Researcher: The target is a HEAT repeat domain-containing protein from Actinomycetota: MSPGSRVAAACERRGADVVVRACLDLLAGRESEPDVVEALGGDHARQLLAQGVPEVHAYWLRVWGARGLLYAWHAARDADVDAGLAAATADPHWRVREMVCKVVAKRVRGDVLEAVLPLRDDPVERVRRAAGRAVVRVTAAGS

The starting design is a 75-residue minibinder: MSKKLKKLFKALREYRKLKKEGKEPDEDKVYNAFEELQPEFEGKGIDYDDVSDTFEDKLEFDPNGAEAFILKVLQ

Co-folded model of the target and the binder:
Amino acid sequence: MSPGSRVAAACERRGADVVVRACLDLLAGRESEPDVVEALGGDHARQLLAQGVPEVHAYWLRVWGARGLLYAWHAARDADVDAGLAAATADPHWRVREMVCKVVAKRVRGDVLEAVLPLRDDPVERVRRAAGRAVVRVTAAGS
Amino acid sequence: MSKKLKKLFKALREYRKLKKEGKEPDEDKVYNAFEELQPEFEGKGIDYDDVSDTFEDKLEFDPNGAEAFILKVLQ
């Protein structure tokens, strides 16, 4: 199953608002419903949860939380999503910072732009590239 | 097999070898080679985010399955 198909199915079962809230909880490092976590990360998430989420892999839950926002959305949650994305631009793991930039670009989150701008100087090249694309995408939409 | 696929599979084999030896592989080399395939995925009507996200998970949790995944998607 592709990530998009799994997330779409979860939105059908639980409602898009519930799925978006789960994404935000995961992105913030909080626990979330196991069935939604499995929709986000697939069999790997299920295996990770069964192992008690080893510390070396714990950041993947935050990555999957951000990634879920590529596929699930609920307009009533826009402010909560923007706040969660903005906070996660400071995540200690570069994969989370990169994924946040991808969501900002795809969803055209102008209110997150100020938090993304410093990531153009991120120590990790993939983060710098994703931040640059997000800045271009968001500023082009404002033109 | 196309030139872009050969480049990616060469990078993937080096990635797996280094991980097996306990060394840090060059994830950027693999990712850059994967990105060159974006037009191929989109030309087949495939959602690039879906493939990219699945590929990233494969790299971390099932690197031995990554080549077969790419071939299946592009068939």

What is the site like?

Modeller: The target offers a basic patch, including R67, R95, K102, R126 and R129, alongside aromatic W60, W64 and Y71 and acidic E98 and E125. The binder meets it mainly through acidic and aromatic side chains on helices 2 and 3. Every structure and every shift in binding described here is a computational prediction, unconfirmed by measurement.

Researcher: With that design as the parent sequence, what do D53R and E60Q do?

Modeller: They are predicted to be severely damaging. On binder helix 3, D53 pairs with target R67 and E60 hydrogen-bonds to target H57. The mutant cannot be placed reliably, so repulsion from R67 is only an inference.

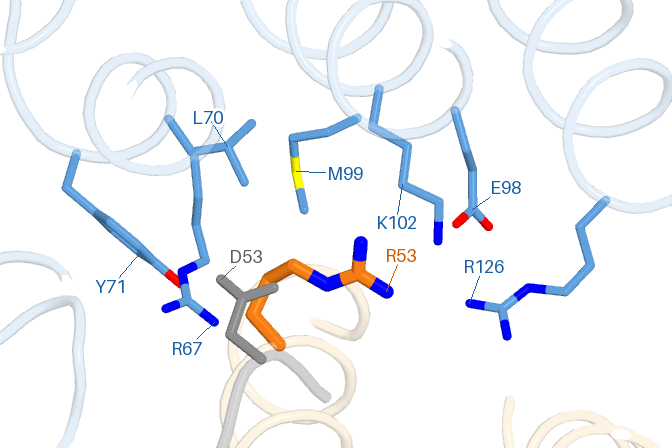
D53R near target R67 and Y71, with the old side chain gray, the new one orange and target residues blue. Only one of the repeated predictions is pictured each time, with dashes for its possible hydrogen bonds; the discussion ignores those that don't recur across predictions.

Researcher: What about Y31W with E60D?

Modeller: That is also predicted to be severely damaging. Y31, on binder helix 2, hydrogen-bonds to target K102 and rests against target R126. A larger ring may fit poorly, or a shorter acid may miss target H57, but no dependable structure settles it.

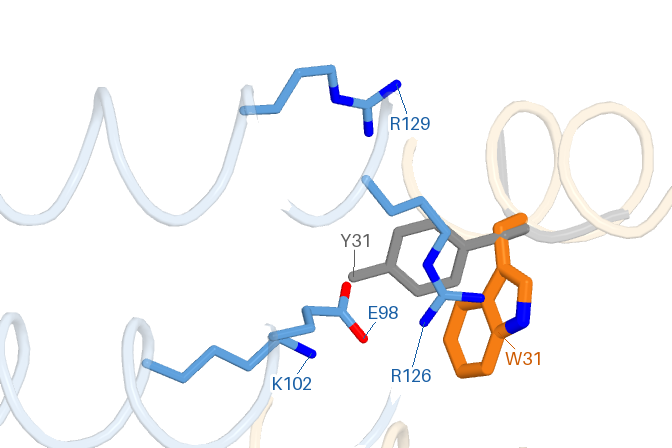
Y31W laid onto the parent's pose, near target K102 and R126.

Researcher: And T54I, E56Q and E60A on helix 3?

Modeller: The mutant is predicted to be damaging. Binder I54 gains packing against target P3, but Q56 loses the salt bridges to target R95 and R126, and A60 cannot hydrogen-bond to target H57. The polar losses probably outweigh the gain.

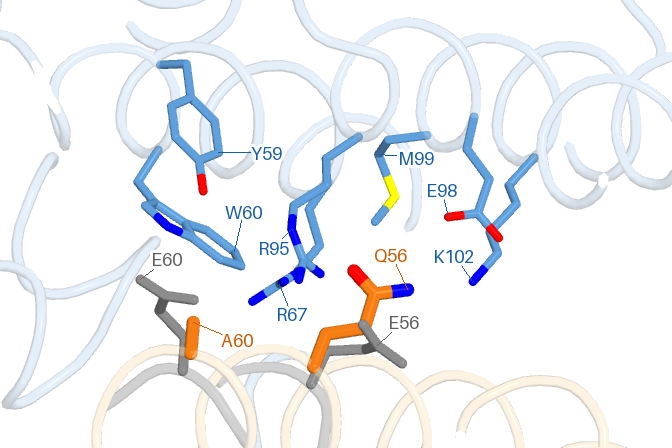
E56Q and E60A near target W60, R67 and R95.

Researcher: How do E27D and D28N fare?

Modeller: They are predicted to be advantageous, and join the parent sequence. Binder loop residue 27 keeps its salt bridge to target R95 and adds one to R126. On helix 2, neutral N28 hydrogen-bonds to target E125, where aspartate faced a like charge. Either substitution could account for the benefit.

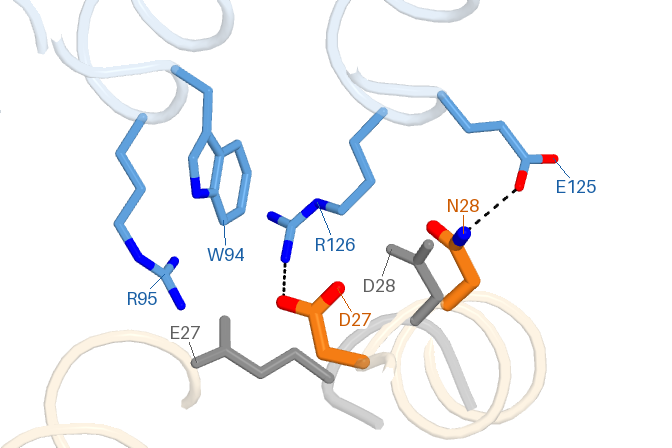
E27D and D28N near target R95, E125 and R126.

Researcher: What about E35R with D57S?

Modeller: The pair is predicted to be damaging. Binder position 35 trades salt bridges with target R129 and R133 for a positive charge beside R129. Binder S57 hydrogen-bonds to target H44 but gives up the aspartate's links to target W64 and R67.

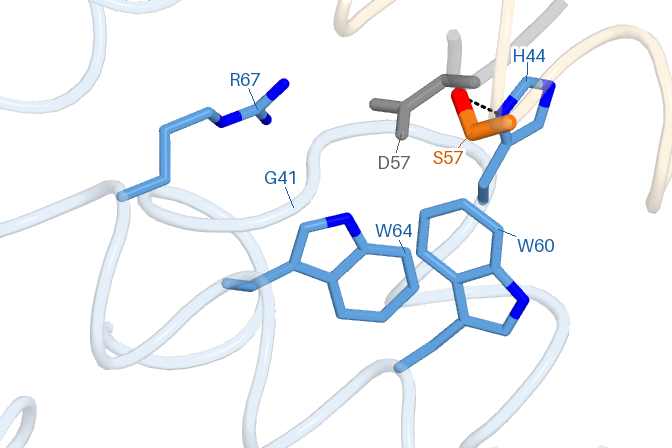
D57S near target H44, W64 and R67.

Researcher: And D49Y with E56D?

Modeller: This too is predicted to be damaging. On helix 3, Y49 lies against target L70, K102 and K106 but forfeits the K106 salt bridge. Binder D56 keeps both arginine partners, yet sits near target E98, which may repel it.

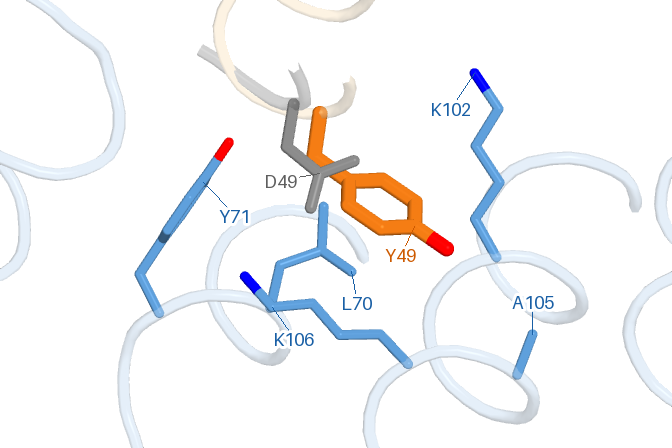
D49Y near target L70, K102 and K106.

Researcher: What happens with E35Y, D50Y and E56Q?

Modeller: They are predicted to be severely damaging, and no reliable complex emerges. Three binder acids disappear: E35 and E56, which pair with target arginines, and D50, which hydrogen-bonds to target S2 and the G4 backbone.

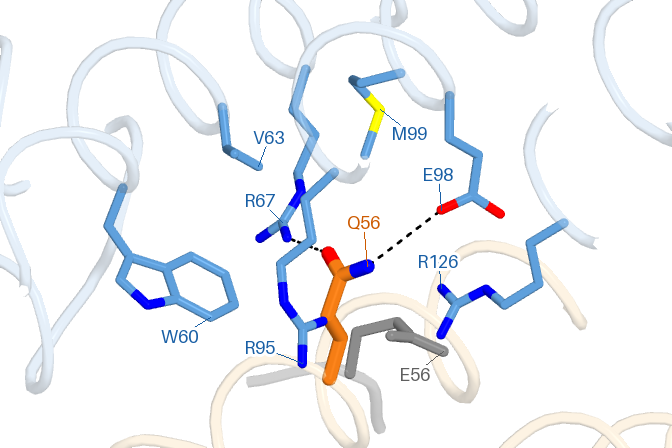
E56Q near target R95, E98 and R126.

Researcher: And E56L with E60R?

Modeller: This mutant is predicted to be strongly damaging. Binder L56 only grazes target R95 and R126, with no charge to pair with them. Binder R60 still lies against target W60 but lacks the hydrogen bond to target H57.

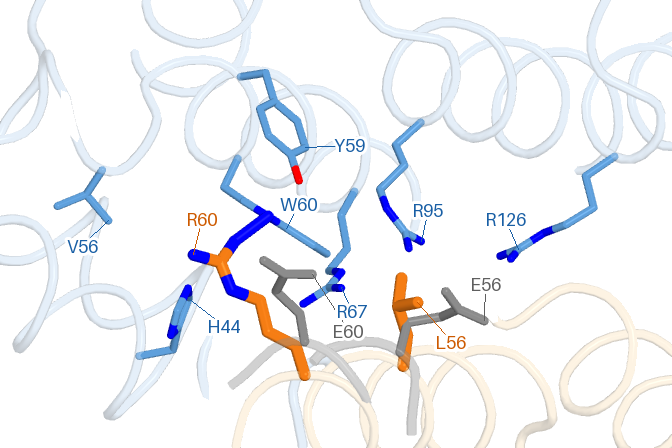
E56L and E60R near target W60, R95 and R126.

Researcher: How about N28D, N32D and E56R?

Modeller: Together they are predicted to be damaging. Both new acids pair with target R126, and binder R56 with target E98. However, binder D28 again faces target E125, R56 sits beside target R95 and R126, and binder E35 leaves target R129 and R133 for R126. The new salt bridges apparently cannot compensate.

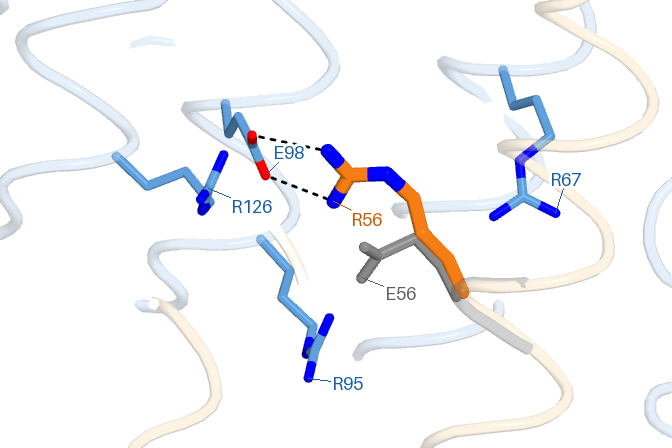
E56R near target R95, E98 and R126.

Researcher: What do Y31K and G43A do on helix 2?

Modeller: They are predicted to be damaging. Binder K31 puts a positive charge against target R126 in place of an aromatic ring. That seems the likelier cause, since position 43 has no lasting target contact in either form.

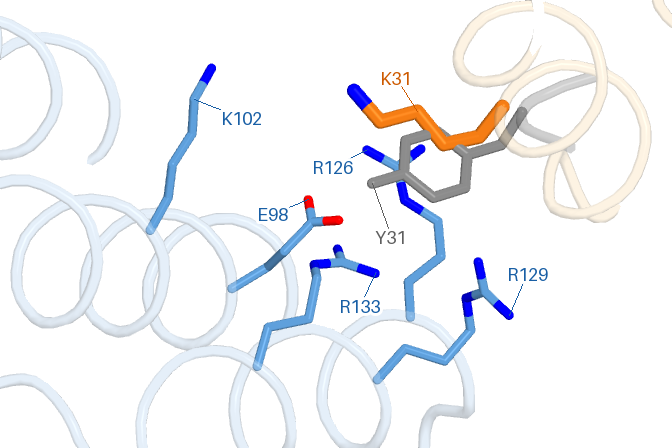
Y31K near target K102, R126 and R129.

Researcher: And D50K with E56N?

Modeller: The combination is predicted to be severely damaging, with no trustworthy binding arrangement. It removes the acids that engage target S2, G4, R95 and R126, and the added positive charge probably suits this basic surface poorly.

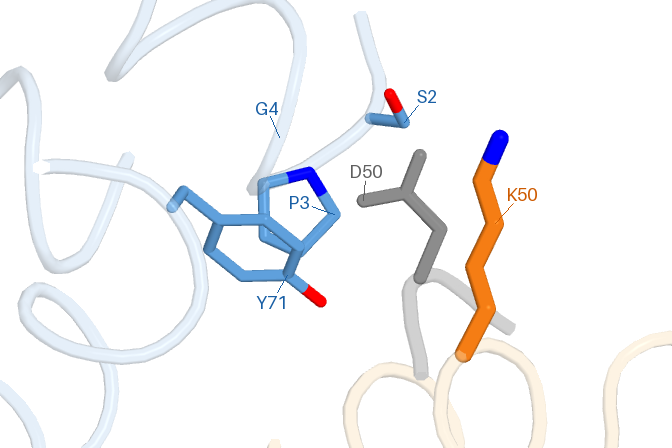
D50K near target S2, P3, G4 and Y71.

Researcher: What about E24D with D53S?

Modeller: They are predicted to be advantageous, so both enter the parent sequence. Binder S53 keeps the hydrogen bond to target Y71 and nestles against target P3 and R67, though the R67 salt bridge is gone. Binder Y31 regains its hydrogen bond to target K102, while N28 lets go of target E125. Loop residue 24 has no persistent partner, and the contacts do not clearly explain the gain.

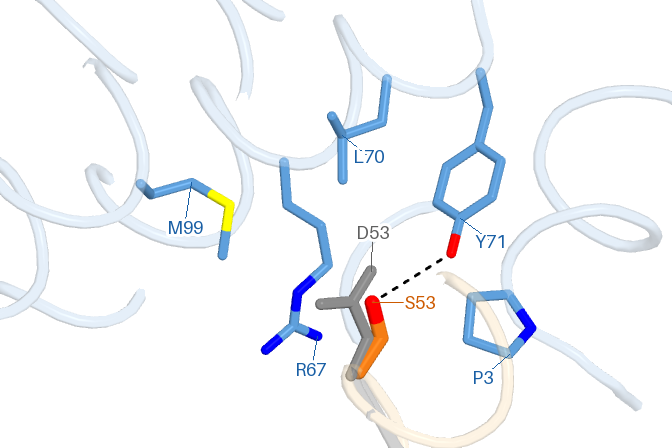
D53S near target P3, R67 and Y71.

Researcher: And F55L with L71K?

Modeller: These are predicted to be tolerated, leaving binding about level, and are not kept. Neither binder position, on helices 3 and 4 respectively, consistently touches the target before or after.

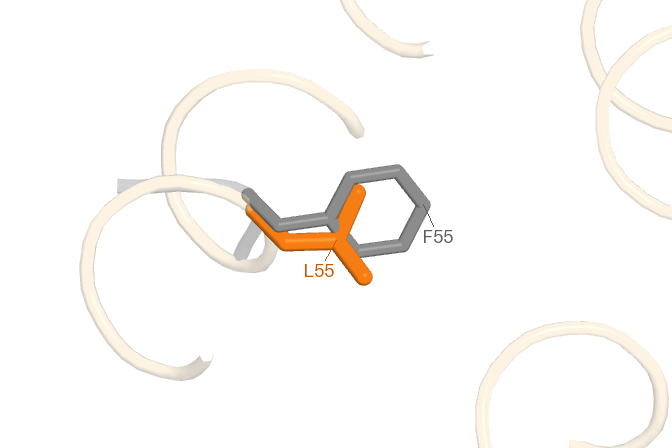
F55L, with no target residue close enough to draw.

Researcher: How do D27E, T54V and E56R fare?

Modeller: They are predicted to be severely damaging, and the mutant's placement is uncertain. Binder D27 and E56 both pair with target R95 and R126, whereas T54 merely brushes target P3. Reversing the charge at 56 is a plausible cause, though it is not isolated.

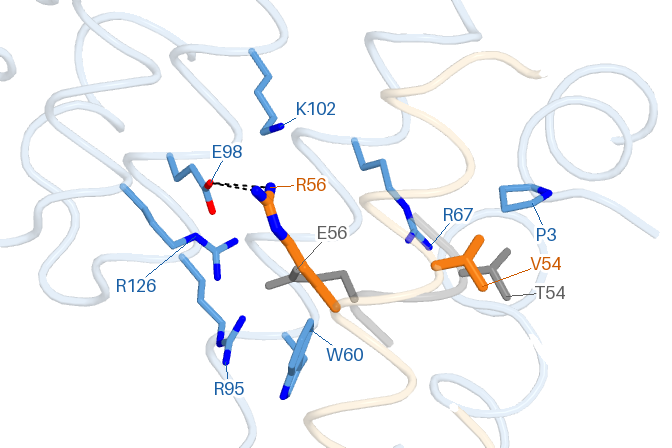
E56R and T54V near target P3, R95 and R126.

Researcher: What about D27E, Y31M and S53R?

Modeller: That set is predicted to be strongly damaging. Binder E27 loses the bridge to target R126, and M31 the hydrogen bond to target K102. Binder R53 still hydrogen-bonds to target Y71 but brings a like charge up to target R67.

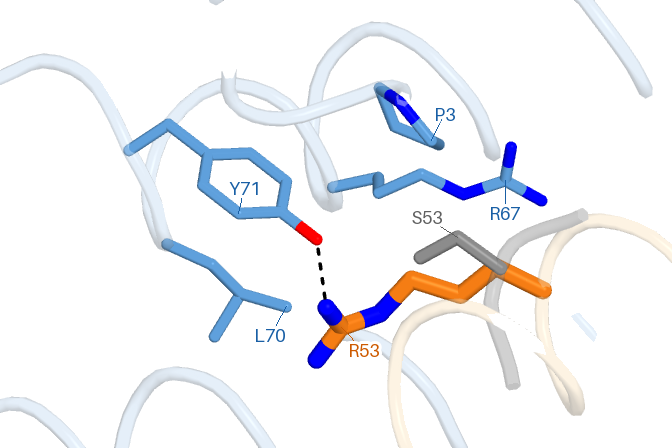
S53R near target R67, L70 and Y71.

Researcher: And S53Q with T54W?

Modeller: They are predicted to be tolerated, with no clear change, so the parent sequence stands. Binder Q53 hydrogen-bonds to target R67 instead of Y71, and W54 covers target M1, S2 and P3. Binder D50 loses its packing there, perhaps cancelling the gain.

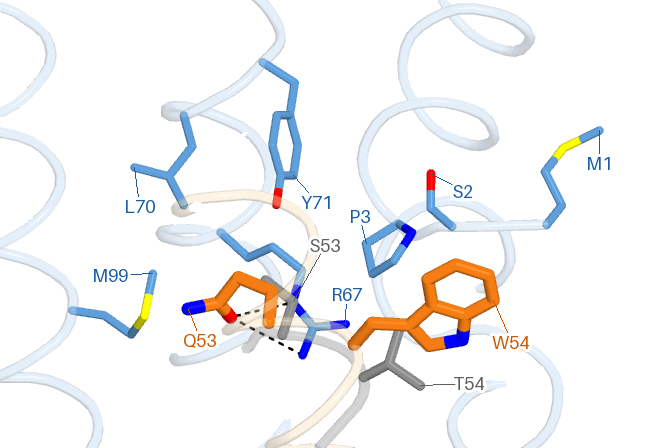
S53Q and T54W near target M1, S2, P3 and R67.

Researcher: What do Y31E and E35Q do?

Modeller: They are predicted to be damaging. Binder E31 pairs with target R126, but loses the hydrogen bond to target K102 and approaches target E98. Binder Q35 offers a hydrogen bond to target R129 where glutamate bridged both R129 and R133.

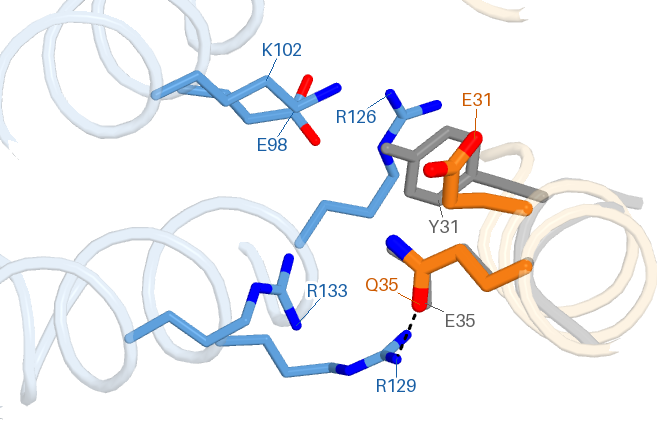
Y31E and E35Q near target E98, R126, R129 and R133.

Researcher: And K20E, A66L and F69Y?

Modeller: They are predicted to be advantageous and are carried forward. Binder position 20 lies on helix 1, and 66 and 69 on helix 4, all without lasting target contacts. Binder E56 is no longer close to target E98, but the contacts otherwise leave the benefit unexplained. A more negative binder may suit this basic site.

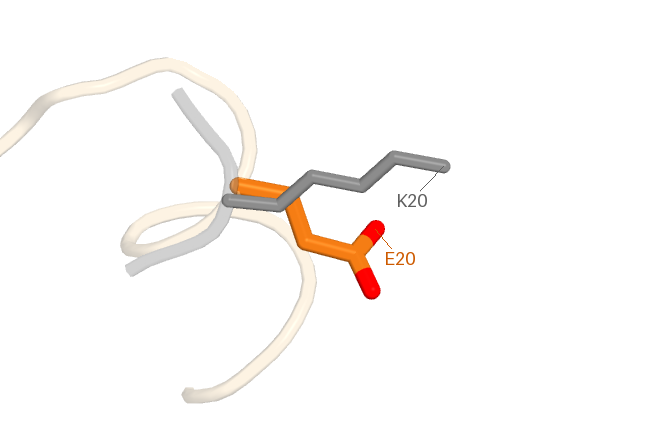
K20E, with no target residue close enough to draw.

Researcher: Which design is best overall?

Modeller: The one combining K20E, E24D, E27D, D28N, D53S, A66L and F69Y, which is predicted to be far better than the start and has a confidently modelled interface: MSKKLKKLFKALREYRKLKEEGKDPDDNKVYNAFEELQPEFEGKGIDYDDVSSTFEDKLEFDPNGLEAYILKVLQ

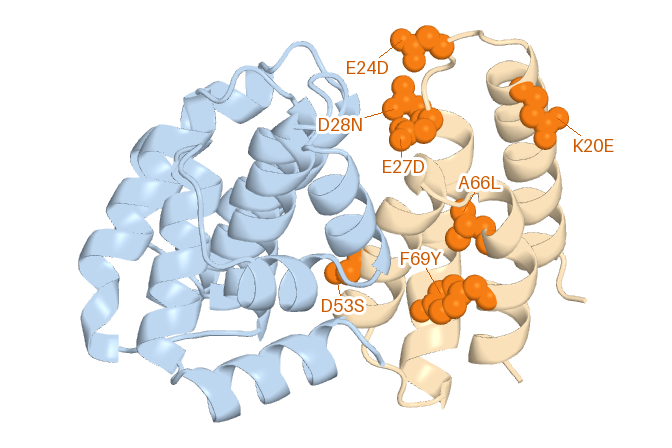
The final complex, with the target pale blue, the binder pale orange and side chains that differ from the start as orange spheres.

Researcher: What does this target want from a binder?

Modeller: The predictions favor acids facing its basic residues: binder D27 and E56 for target R95 and R126, E35 for target R129 and R133, D49 for target K106, and D57 for target R67. Hydrogen bonds link binder N32, D50 and E60 to target R129, S2 and H57, respectively. Aromatic rings supply packing, with binder Y31 against target R126 and the unvaried F61 among target H44, H57, W60 and W64.

They also favor a neutral residue at binder position 28, near target E125, and accept serine or glutamine at 53. They disfavor positive charge at binder positions 31, 35, 50, 53, 56 and 60, and every mutant replacing Y31, E56 or E60 fares worse, even with a similar side chain. Because the substitutions always come in groups, each single-position preference remains an inference.